Researcher: The starting design is a 64-residue minibinder against a probable thioesterase from Pseudomonadota.

Target: MARIKIELPDHFAFSTALPIYLSQINYGGHLDNALLLTLVSEARSRYFQSLGYTELDVEGLGIVLADAAVQYRSEAFHGETMVVDMAAEDFNRYGCDLIWRMCDQASGREVARGKSGIVFFDYGKRAIAEVPAAFRARFS

Starting design: GNHDFPYSYFYMIYFYKDGELVEKADVAYFVDEPEEAIERLNEDIEMDDEVDKVVVELVFARRH

This is the structural model for those sequences.
């Protein structure tokens, strides 16, 4: 069915719940795509915090978004709470994909899934850097 | 922080079967050269027997 393949891992070790506030609702009473991505960005920040990092400091390196893909499955509405699961997958020399899925907490309805391709960046050298060994080792 | 790629491209993609919308997706590419974005998009889109028409909309493009 999917034409842009976003394969979910068998298991998500990280999950966070994000309520939808009225200020995030478009006309028609649903969460628009841009505001949905704001929730994903918050989840990504929490993901790194859960590992003891920030997006500016993962073993001394920052992360930079190199690509993103989102597959929309249903709409989310005011009053719903989005549960975002996230995992690091498909490591390469310079980065990995952050795979995520967003579901309504009450019903389990999948709202969207996606991936964020990240690369590591050394701000001191102003250059893309290899994935920190300590970071990669957490997922072996 | 500042990103390291000078160009950002954002596409909305609509997939149809027999006139019915069956899937929609967003992709974003952060690239060194403008032509890389469409090359990546063409690599990421696959046709299968569940889809007979694809519509691509460039939502915005930005040079940093």
């Amino acid at each position: 069915m999917a034409r842009i393949k976003i394969e979910l891992p068998d298991h998500f070790a990280f999950s966070t719940a994000l309520p939808i506030y009225l200020s995030q609702i478009n006309y028609g009473g649903h969460l628009d795509n841009a505001l949905l991505l704001t929730l994903v960005s918050e989840a990504r920040s929490r993901y790194f915090q859960s590992l003891g990092y920030t997006e500016l400091d993962v073993e001394g390196l920052g992360i930079v978004l190199a690509d993103a893909a989102v597959q929309y499955r249903s709409e989310a509405f005011h009053g719903e709470t989005m549960v975002v699961d996230m995992a690091a997958e498909d490591f390469n020399r310079y980065g990995c994909d952050l795979i995520w899925r967003m579901c309504d907490q009450a019903s389990g309805r999948e709202v969207a899934r996606g991936k964020s391709g990240i690369v590591f960046f050394d701000y001191g050298k102003r250059a893309i850097a290899e994935v920190p060994a300590a970071f990669r080792a957490r997922f072996s | 922080g500042n990103h390291d790629f000078p160009y950002s491209y954002f596409y909305m993609i609509y997939f149809y079967k027999d006139g019915e919308l069956v899937e929609k997706a967003d992709v974003a590419y952060f690239v060194d050269e403008p032509e890389e974005a469409i090359e990546r998009l063409n690599e990421d889109i696959e046709m299968d027997d569940e889809v007979d028409k694809v519509v691509v909309e460039l939502v915005f493009a930005r040079r940093h």

How does it sit on the target?

Modeller: It has no reliably predicted position. The structures, like every effect on binding, are computational calls from a model's assessment of the interface, not measurements. Each step makes one substitution in the best design so far, the parent, and is compared with it.

Researcher: Take tryptophan in place of Lys24, on the binder's second strand, with no dependable contacts. True or false: it would favor binding.

Modeller: False; predicted binding is about the same. The binder's placement stays uncertain, so there are no contacts to interpret, and the parent stands.

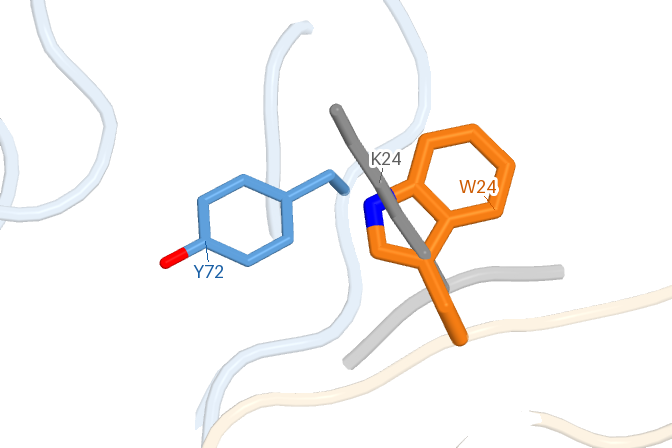
Tryptophan (orange) in place of binder Lys24 (gray), with target Tyr72 (blue). Each close-up shows one of several predicted models, with close polar atoms joined by dashes; some don't hold up in repeat predictions, and the text doesn't count them.

Researcher: The binder's loop residue Asp4 has no dependable contacts either. What is leucine in its place likely to do to binding?

Modeller: Likely enhance it, the prediction says. The binder now has a defined position, with Leu4 against target Val64, Phe121 and Ile128. That hydrophobic patch probably suits leucine better than a charged aspartate, which is costly to remove from water. This becomes the parent.

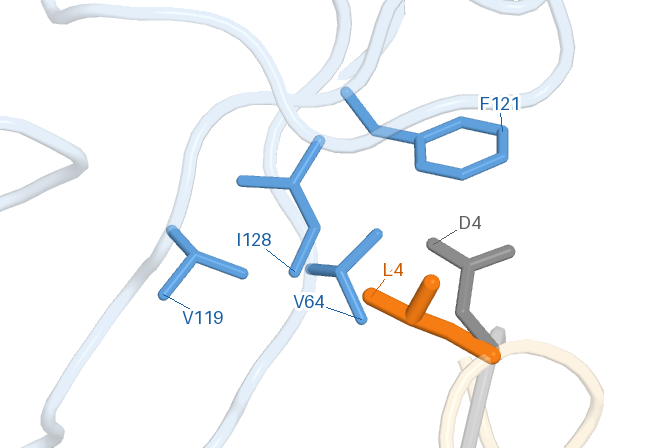
Leucine in place of binder Asp4, with target Val64, Val119, Phe121 and Ile128.

Researcher: Val51, in a binder loop, rests on target Arg3. Does lysine in its place reduce affinity?

Modeller: No, predicted affinity seems steady. The lysine lies against target Met1 and Ala2 instead, suggesting that this end of the target accommodates different side chains. The parent keeps valine.

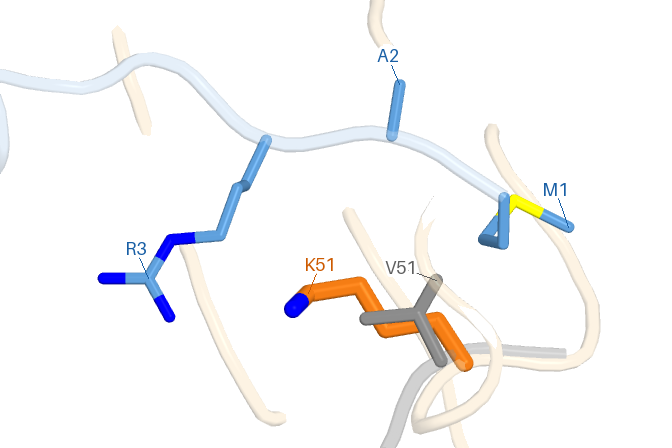
Lysine in place of binder Val51, with target Met1, Ala2 and Arg3.

Researcher: The binder's loop residue Phe5 contacts target Ala66 and Val119. With isoleucine in its place, is binding stronger or weaker?

Modeller: Much weaker, as modelled, and the binder can no longer be placed reliably. Isoleucine is hydrophobic too, so shape probably matters: a short, branched side chain may not cover what a flat ring does. Phe5 stays.

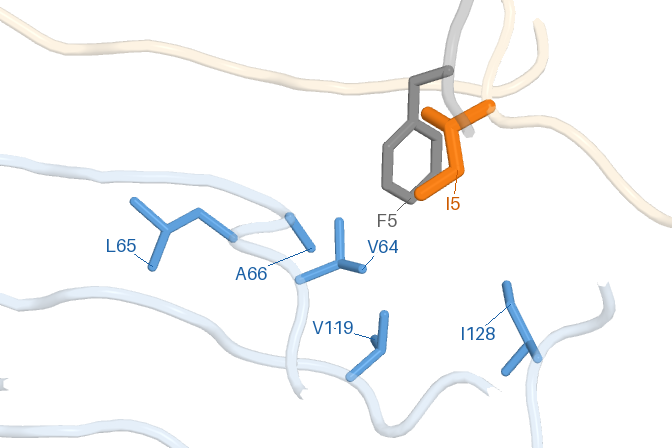
Isoleucine in place of binder Phe5, with target Val64, Leu65, Ala66, Val119 and Ile128.

Researcher: Glu50, in a binder loop, hydrogen-bonds through its backbone to target Arg3. Before I order serine in its place, does it hurt binding?

Modeller: No, it is predicted to be essentially neutral. Serine also hydrogen-bonds to that arginine, so the glutamate's charge looks dispensable. The parent is unchanged.

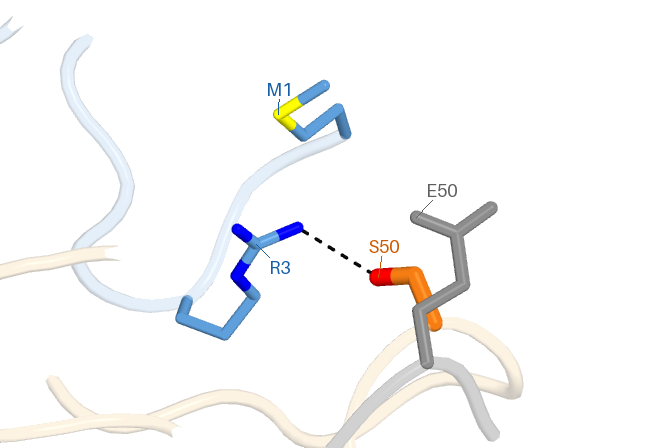
Serine in place of binder Glu50, with target Met1 and Arg3.

Researcher: The binder's loop residue Glu46 shares a backbone hydrogen bond with target Arg3 and leans on target Lys5. True or false: valine in its place would favor binding.

Modeller: False; binding is expected to be unaffected. Valine keeps both contacts, which apparently need no acidic side chain. Glu46 stays.

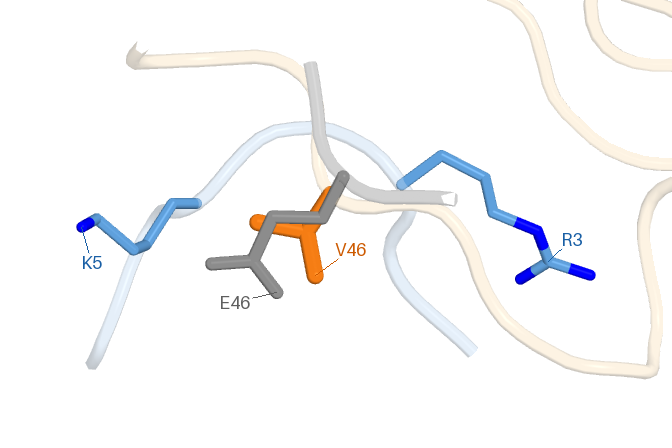
Valine in place of binder Glu46, with target Arg3 and Lys5.

Researcher: What is tyrosine in place of Phe5, the binder ring on target Ala66 and Val119, likely to do?

Modeller: Likely nothing to predicted binding. Tyrosine keeps the contact with target Ala66, though not Val119, while other contacts come and go. Retaining an aromatic ring seems sufficient. The parent stands.

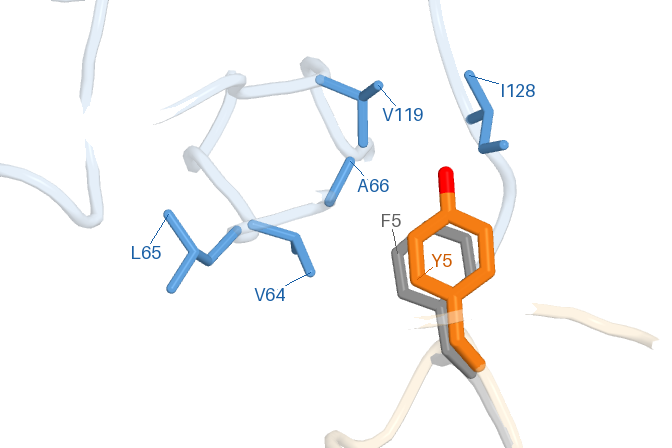
Tyrosine in place of binder Phe5, with target Val64, Leu65, Ala66, Val119 and Ile128.

Researcher: Asp48, in a binder loop, lies against target Arg3 and forms a salt bridge with it. Does proline in its place reduce affinity?

Modeller: Yes, computed affinity decreases. Proline still touches the arginine but cannot pair with its charge, and binder Arg40 loses a hydrogen bond to the backbone of target Ala66. That bond also disappears in neutral steps, so the missing salt bridge or a stiffened loop is the likelier cause. Asp48 stays.

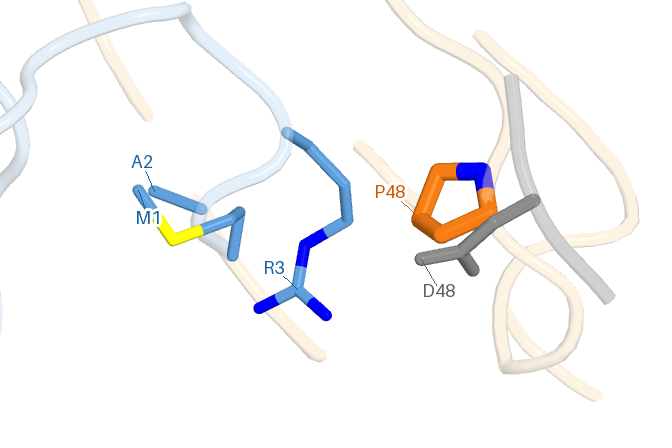
Proline in place of binder Asp48, with target Met1, Ala2 and Arg3.

Researcher: Ala25, on the binder's second strand, touches target Ile4. With valine in its place, is binding stronger or weaker?

Modeller: Neither; the predictions are about equal. Valine touches target Ile4 too, while binder Ile13 stops doing so, so the added bulk may merely redistribute the packing. The parent keeps alanine.

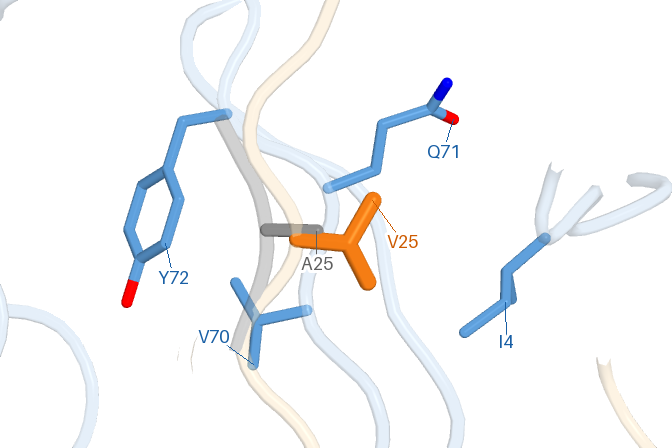
Valine in place of binder Ala25, with target Ile4, Val70, Gln71 and Tyr72.

Researcher: Before I order tryptophan in place of binder Phe5, which meets target Ala66 and Val119, does it hurt binding?

Modeller: No, the computed effect is essentially neutral. Tryptophan keeps both contacts and reaches target Val64 as well. This position appears to need an aromatic ring without rewarding a larger one, and Phe5 stays.

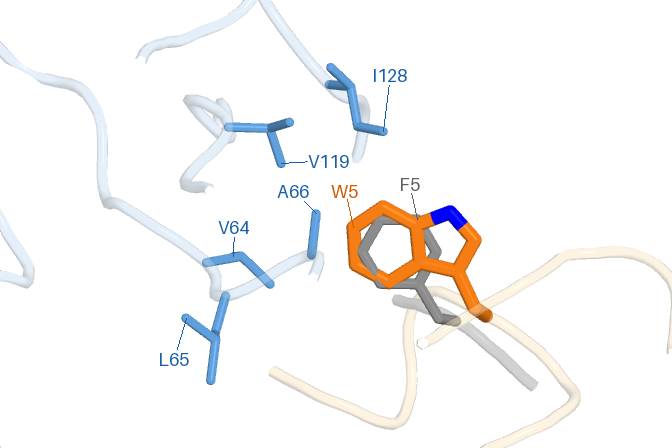
Tryptophan in place of binder Phe5, with target Val64, Leu65, Ala66, Val119 and Ile128.

Researcher: Ala28, on the binder's second strand, pairs backbone to backbone with target Ala68. True or false: leucine in its place would favor binding.

Modeller: True, by prediction, and Leu28 joins Leu4 in the parent. The backbone bond persists. Elsewhere, binder Asn2, His3 and Met12 gain contacts with target Leu65, Tyr123 and Asn33 respectively, while binder Phe30 leaves target Asp67 and binder Arg40 loses its bond to target Ala66. Leucine itself gains no partner here, so the cause is unclear; it may adjust how the binder sits.

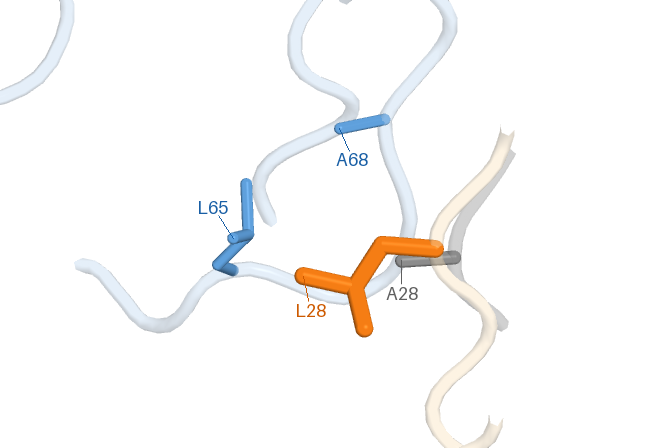
Leucine in place of binder Ala28, with target Leu65 and Ala68.

Researcher: On that strand, binder Glu23 lies against target Arg3 and Gln71, with a salt bridge to the first and a hydrogen bond to the second. What is arginine in its place likely to do?

Modeller: Likely diminish binding, with a large predicted drop. Arginine touches target Met1 and Gln71 and bonds to the backbone of target Ala2, but both original polar interactions vanish. Putting a positive charge near target Arg3 probably turns attraction into repulsion. Glu23 stays.

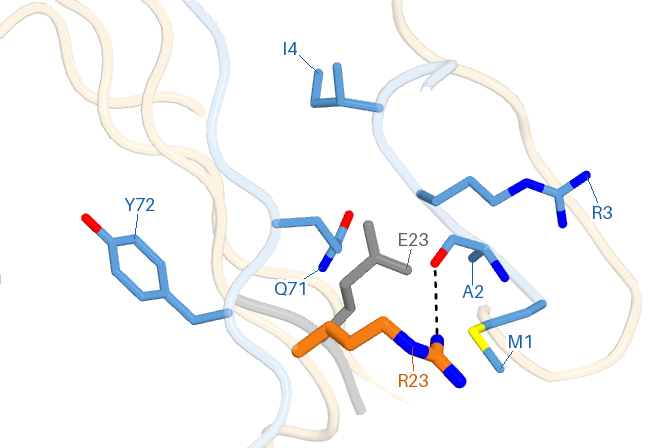
Arginine in place of binder Glu23, with target Met1, Ala2, Arg3, Ile4, Gln71 and Tyr72.

Researcher: Tyr29, also on the binder's second strand, rests on target Asp67. Does glutamine in its place reduce affinity?

Modeller: Yes, modelled affinity falls. Glutamine only grazes target Ala66 and Asp67, and packing with target Asn33, Val70 and Tyr123 is lost elsewhere, although binder Asp44 gains polar contacts. The broad ring may help seat the strand. The parent keeps it.

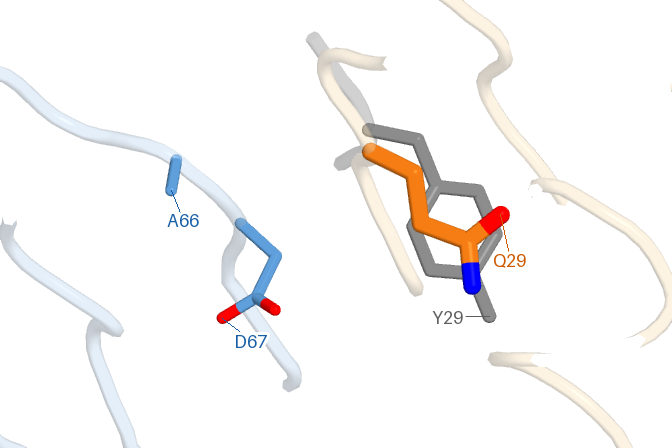
Glutamine in place of binder Tyr29, with target Ala66 and Asp67.

Researcher: In this parent, binder Glu46 only brushes target Met1, Ala2 and Arg3. With phenylalanine in its place, is binding stronger or weaker?

Modeller: Neither; it is predicted to be about equal. The ring settles against target Arg3, while binder Met12 loses target Asn33. As with valine, the side chain here seems to matter little. The parent stands.

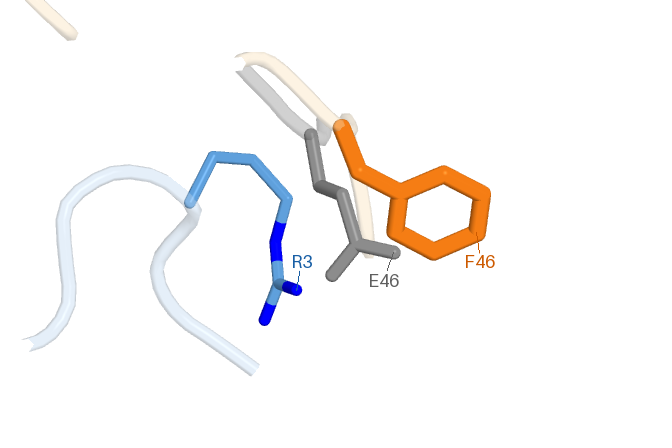
Phenylalanine in place of binder Glu46, with target Arg3.

Researcher: Asp26, on the binder's second strand, shares a backbone hydrogen bond with target Val70, hydrogen-bonds to target Tyr72 and nestles against both. Before I order glycine in its place, does it hurt binding?

Modeller: No, it is predicted to help greatly, and Gly26 enters the parent. Only the backbone bond remains at that position, but binder Phe10 now reaches target Ala34, binder Met12 reaches target Tyr72, and binder Glu23 trades target Gln71 for Ile4. Removing the side chain plausibly lets the surrounding surfaces fit more closely. A residue can make contacts and still be in the way.

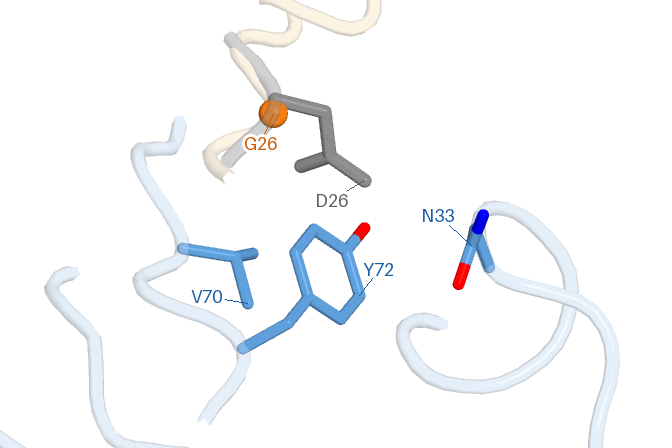
Glycine in place of binder Asp26, with target Asn33, Val70 and Tyr72.

Researcher: The binder's loop residue Asn2 hydrogen-bonds to the backbone of target Leu65. True or false: tyrosine in its place would favor binding.

Modeller: False; computed binding is about the same. Tyrosine gives up that bond and lies on target Phe121, while binder His3 leaves target Tyr123. Gains and losses may cancel. Asn2 stays.

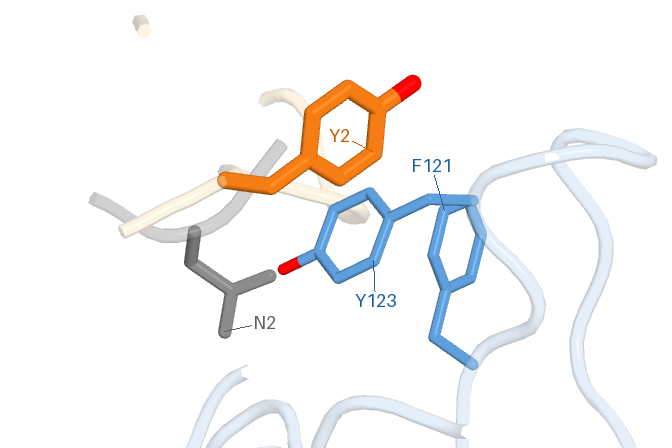
Tyrosine in place of binder Asn2, with target Phe121 and Tyr123 and the old binder overlaid on the new pose.

Researcher: Binder Gly26 has just its backbone bond to target Val70. What is methionine in its place likely to do?

Modeller: Likely diminish predicted binding. Methionine keeps the bond and contacts target Ala69, Val70 and Tyr72, but binder Phe10 loses target Asn33 and Leu37. Both an acidic and a hydrophobic side chain fare worse than glycine, which suggests that space is the constraint. Gly26 stays.

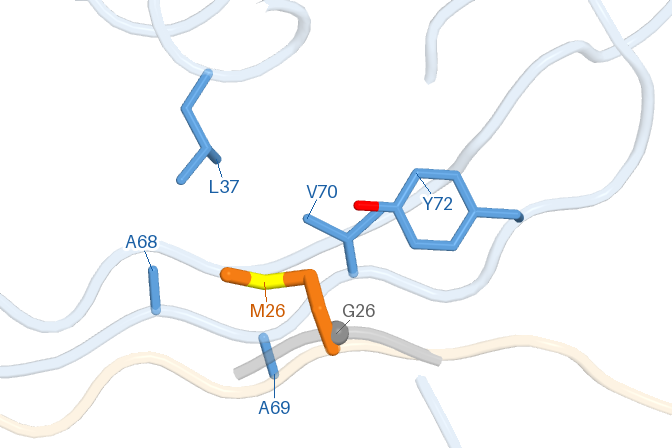
Methionine in place of binder Gly26, with target Leu37, Ala68, Ala69, Val70 and Tyr72.

Researcher: Phe10, on the binder's first strand, covers target Asn33, Ala34 and Leu37. Does arginine in its place reduce affinity?

Modeller: Yes, affinity is expected to decrease. Arginine hydrogen-bonds to target Tyr72 but abandons that patch, and binder Leu28 loses its contact with target Leu37. A charged group probably suits this largely nonpolar surface poorly. The parent is unchanged.

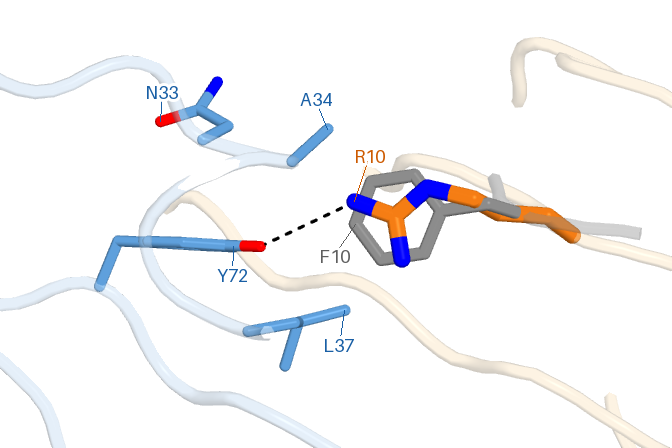
Arginine in place of binder Phe10, with target Asn33, Ala34, Leu37 and Tyr72.

Researcher: And with methionine in place of binder Phe10, on that same patch, is binding stronger or weaker?

Modeller: Neither; about equal, as modelled. Methionine loses target Asn33 but holds target Ala34 and Leu37, so hydrophobic cover seems to matter more here than a ring. Phe10 stays.

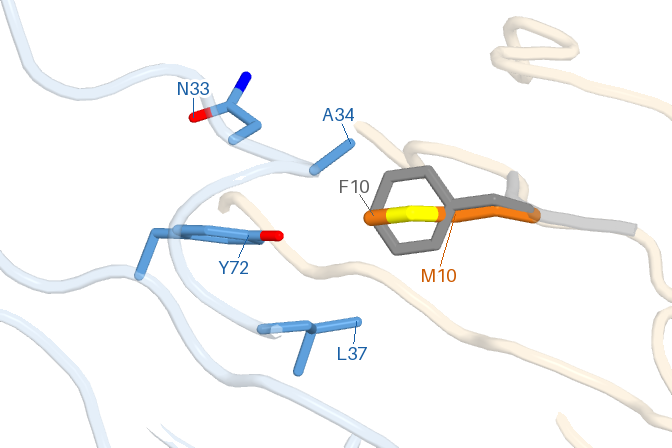
Methionine in place of binder Phe10, with target Asn33, Ala34, Leu37 and Tyr72.

Researcher: Which design comes out best overall?

Modeller: The one with leucine in place of Asp4, leucine in place of Ala28 and glycine in place of Asp26. It has a confidently modelled interface and is predicted to bind far better than the start.

Final design: GNHLFPYSYFYMIYFYKDGELVEKAGVLYFVDEPEEAIERLNEDIEMDDEVDKVVVELVFARRH

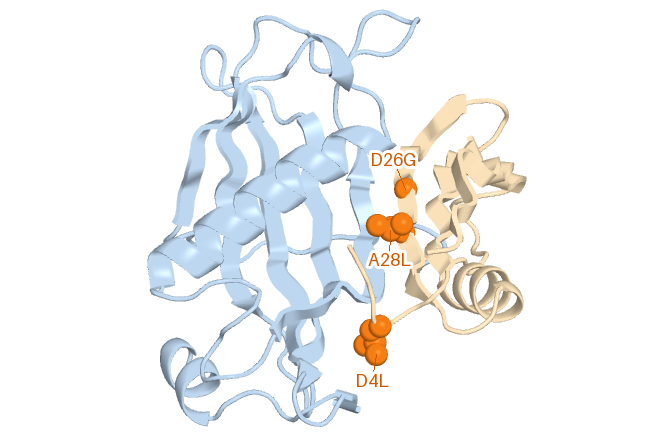
The final complex, with the target pale blue, the binder pale orange and side chains that differ from the start as orange spheres.

Researcher: So what does this target want from a binder?

Modeller: The predictions favor a strand paired with the target's own, with binder Lys24, Gly26, Leu28 and Phe30 making backbone hydrogen bonds to target Tyr72, Val70, Ala68 and Ala66 respectively. Along that binder strand they prefer glycine at 26, leucine at 28 and tyrosine at 29.

Hydrophobic contacts flank the pairing. The binder does best with leucine at 4 against target Val64, Phe121 and Ile128, an aromatic ring at 5 over target Ala66, and phenylalanine or methionine at 10 against Ala34 and Leu37 of the target's helix. Near the target's amino terminus and its Arg3, the predictions favor keeping the binder's acidic Glu23 and Asp48.

In the binder, they argue most strongly against isoleucine at 5, arginine at 23 and aspartate at 26, and also against aspartate at 4, arginine at 10, methionine at 26, glutamine at 29 and proline at 48. Binder positions 2, 25, 46, 50 and 51 tolerate the substitutions tried, without predicted gain.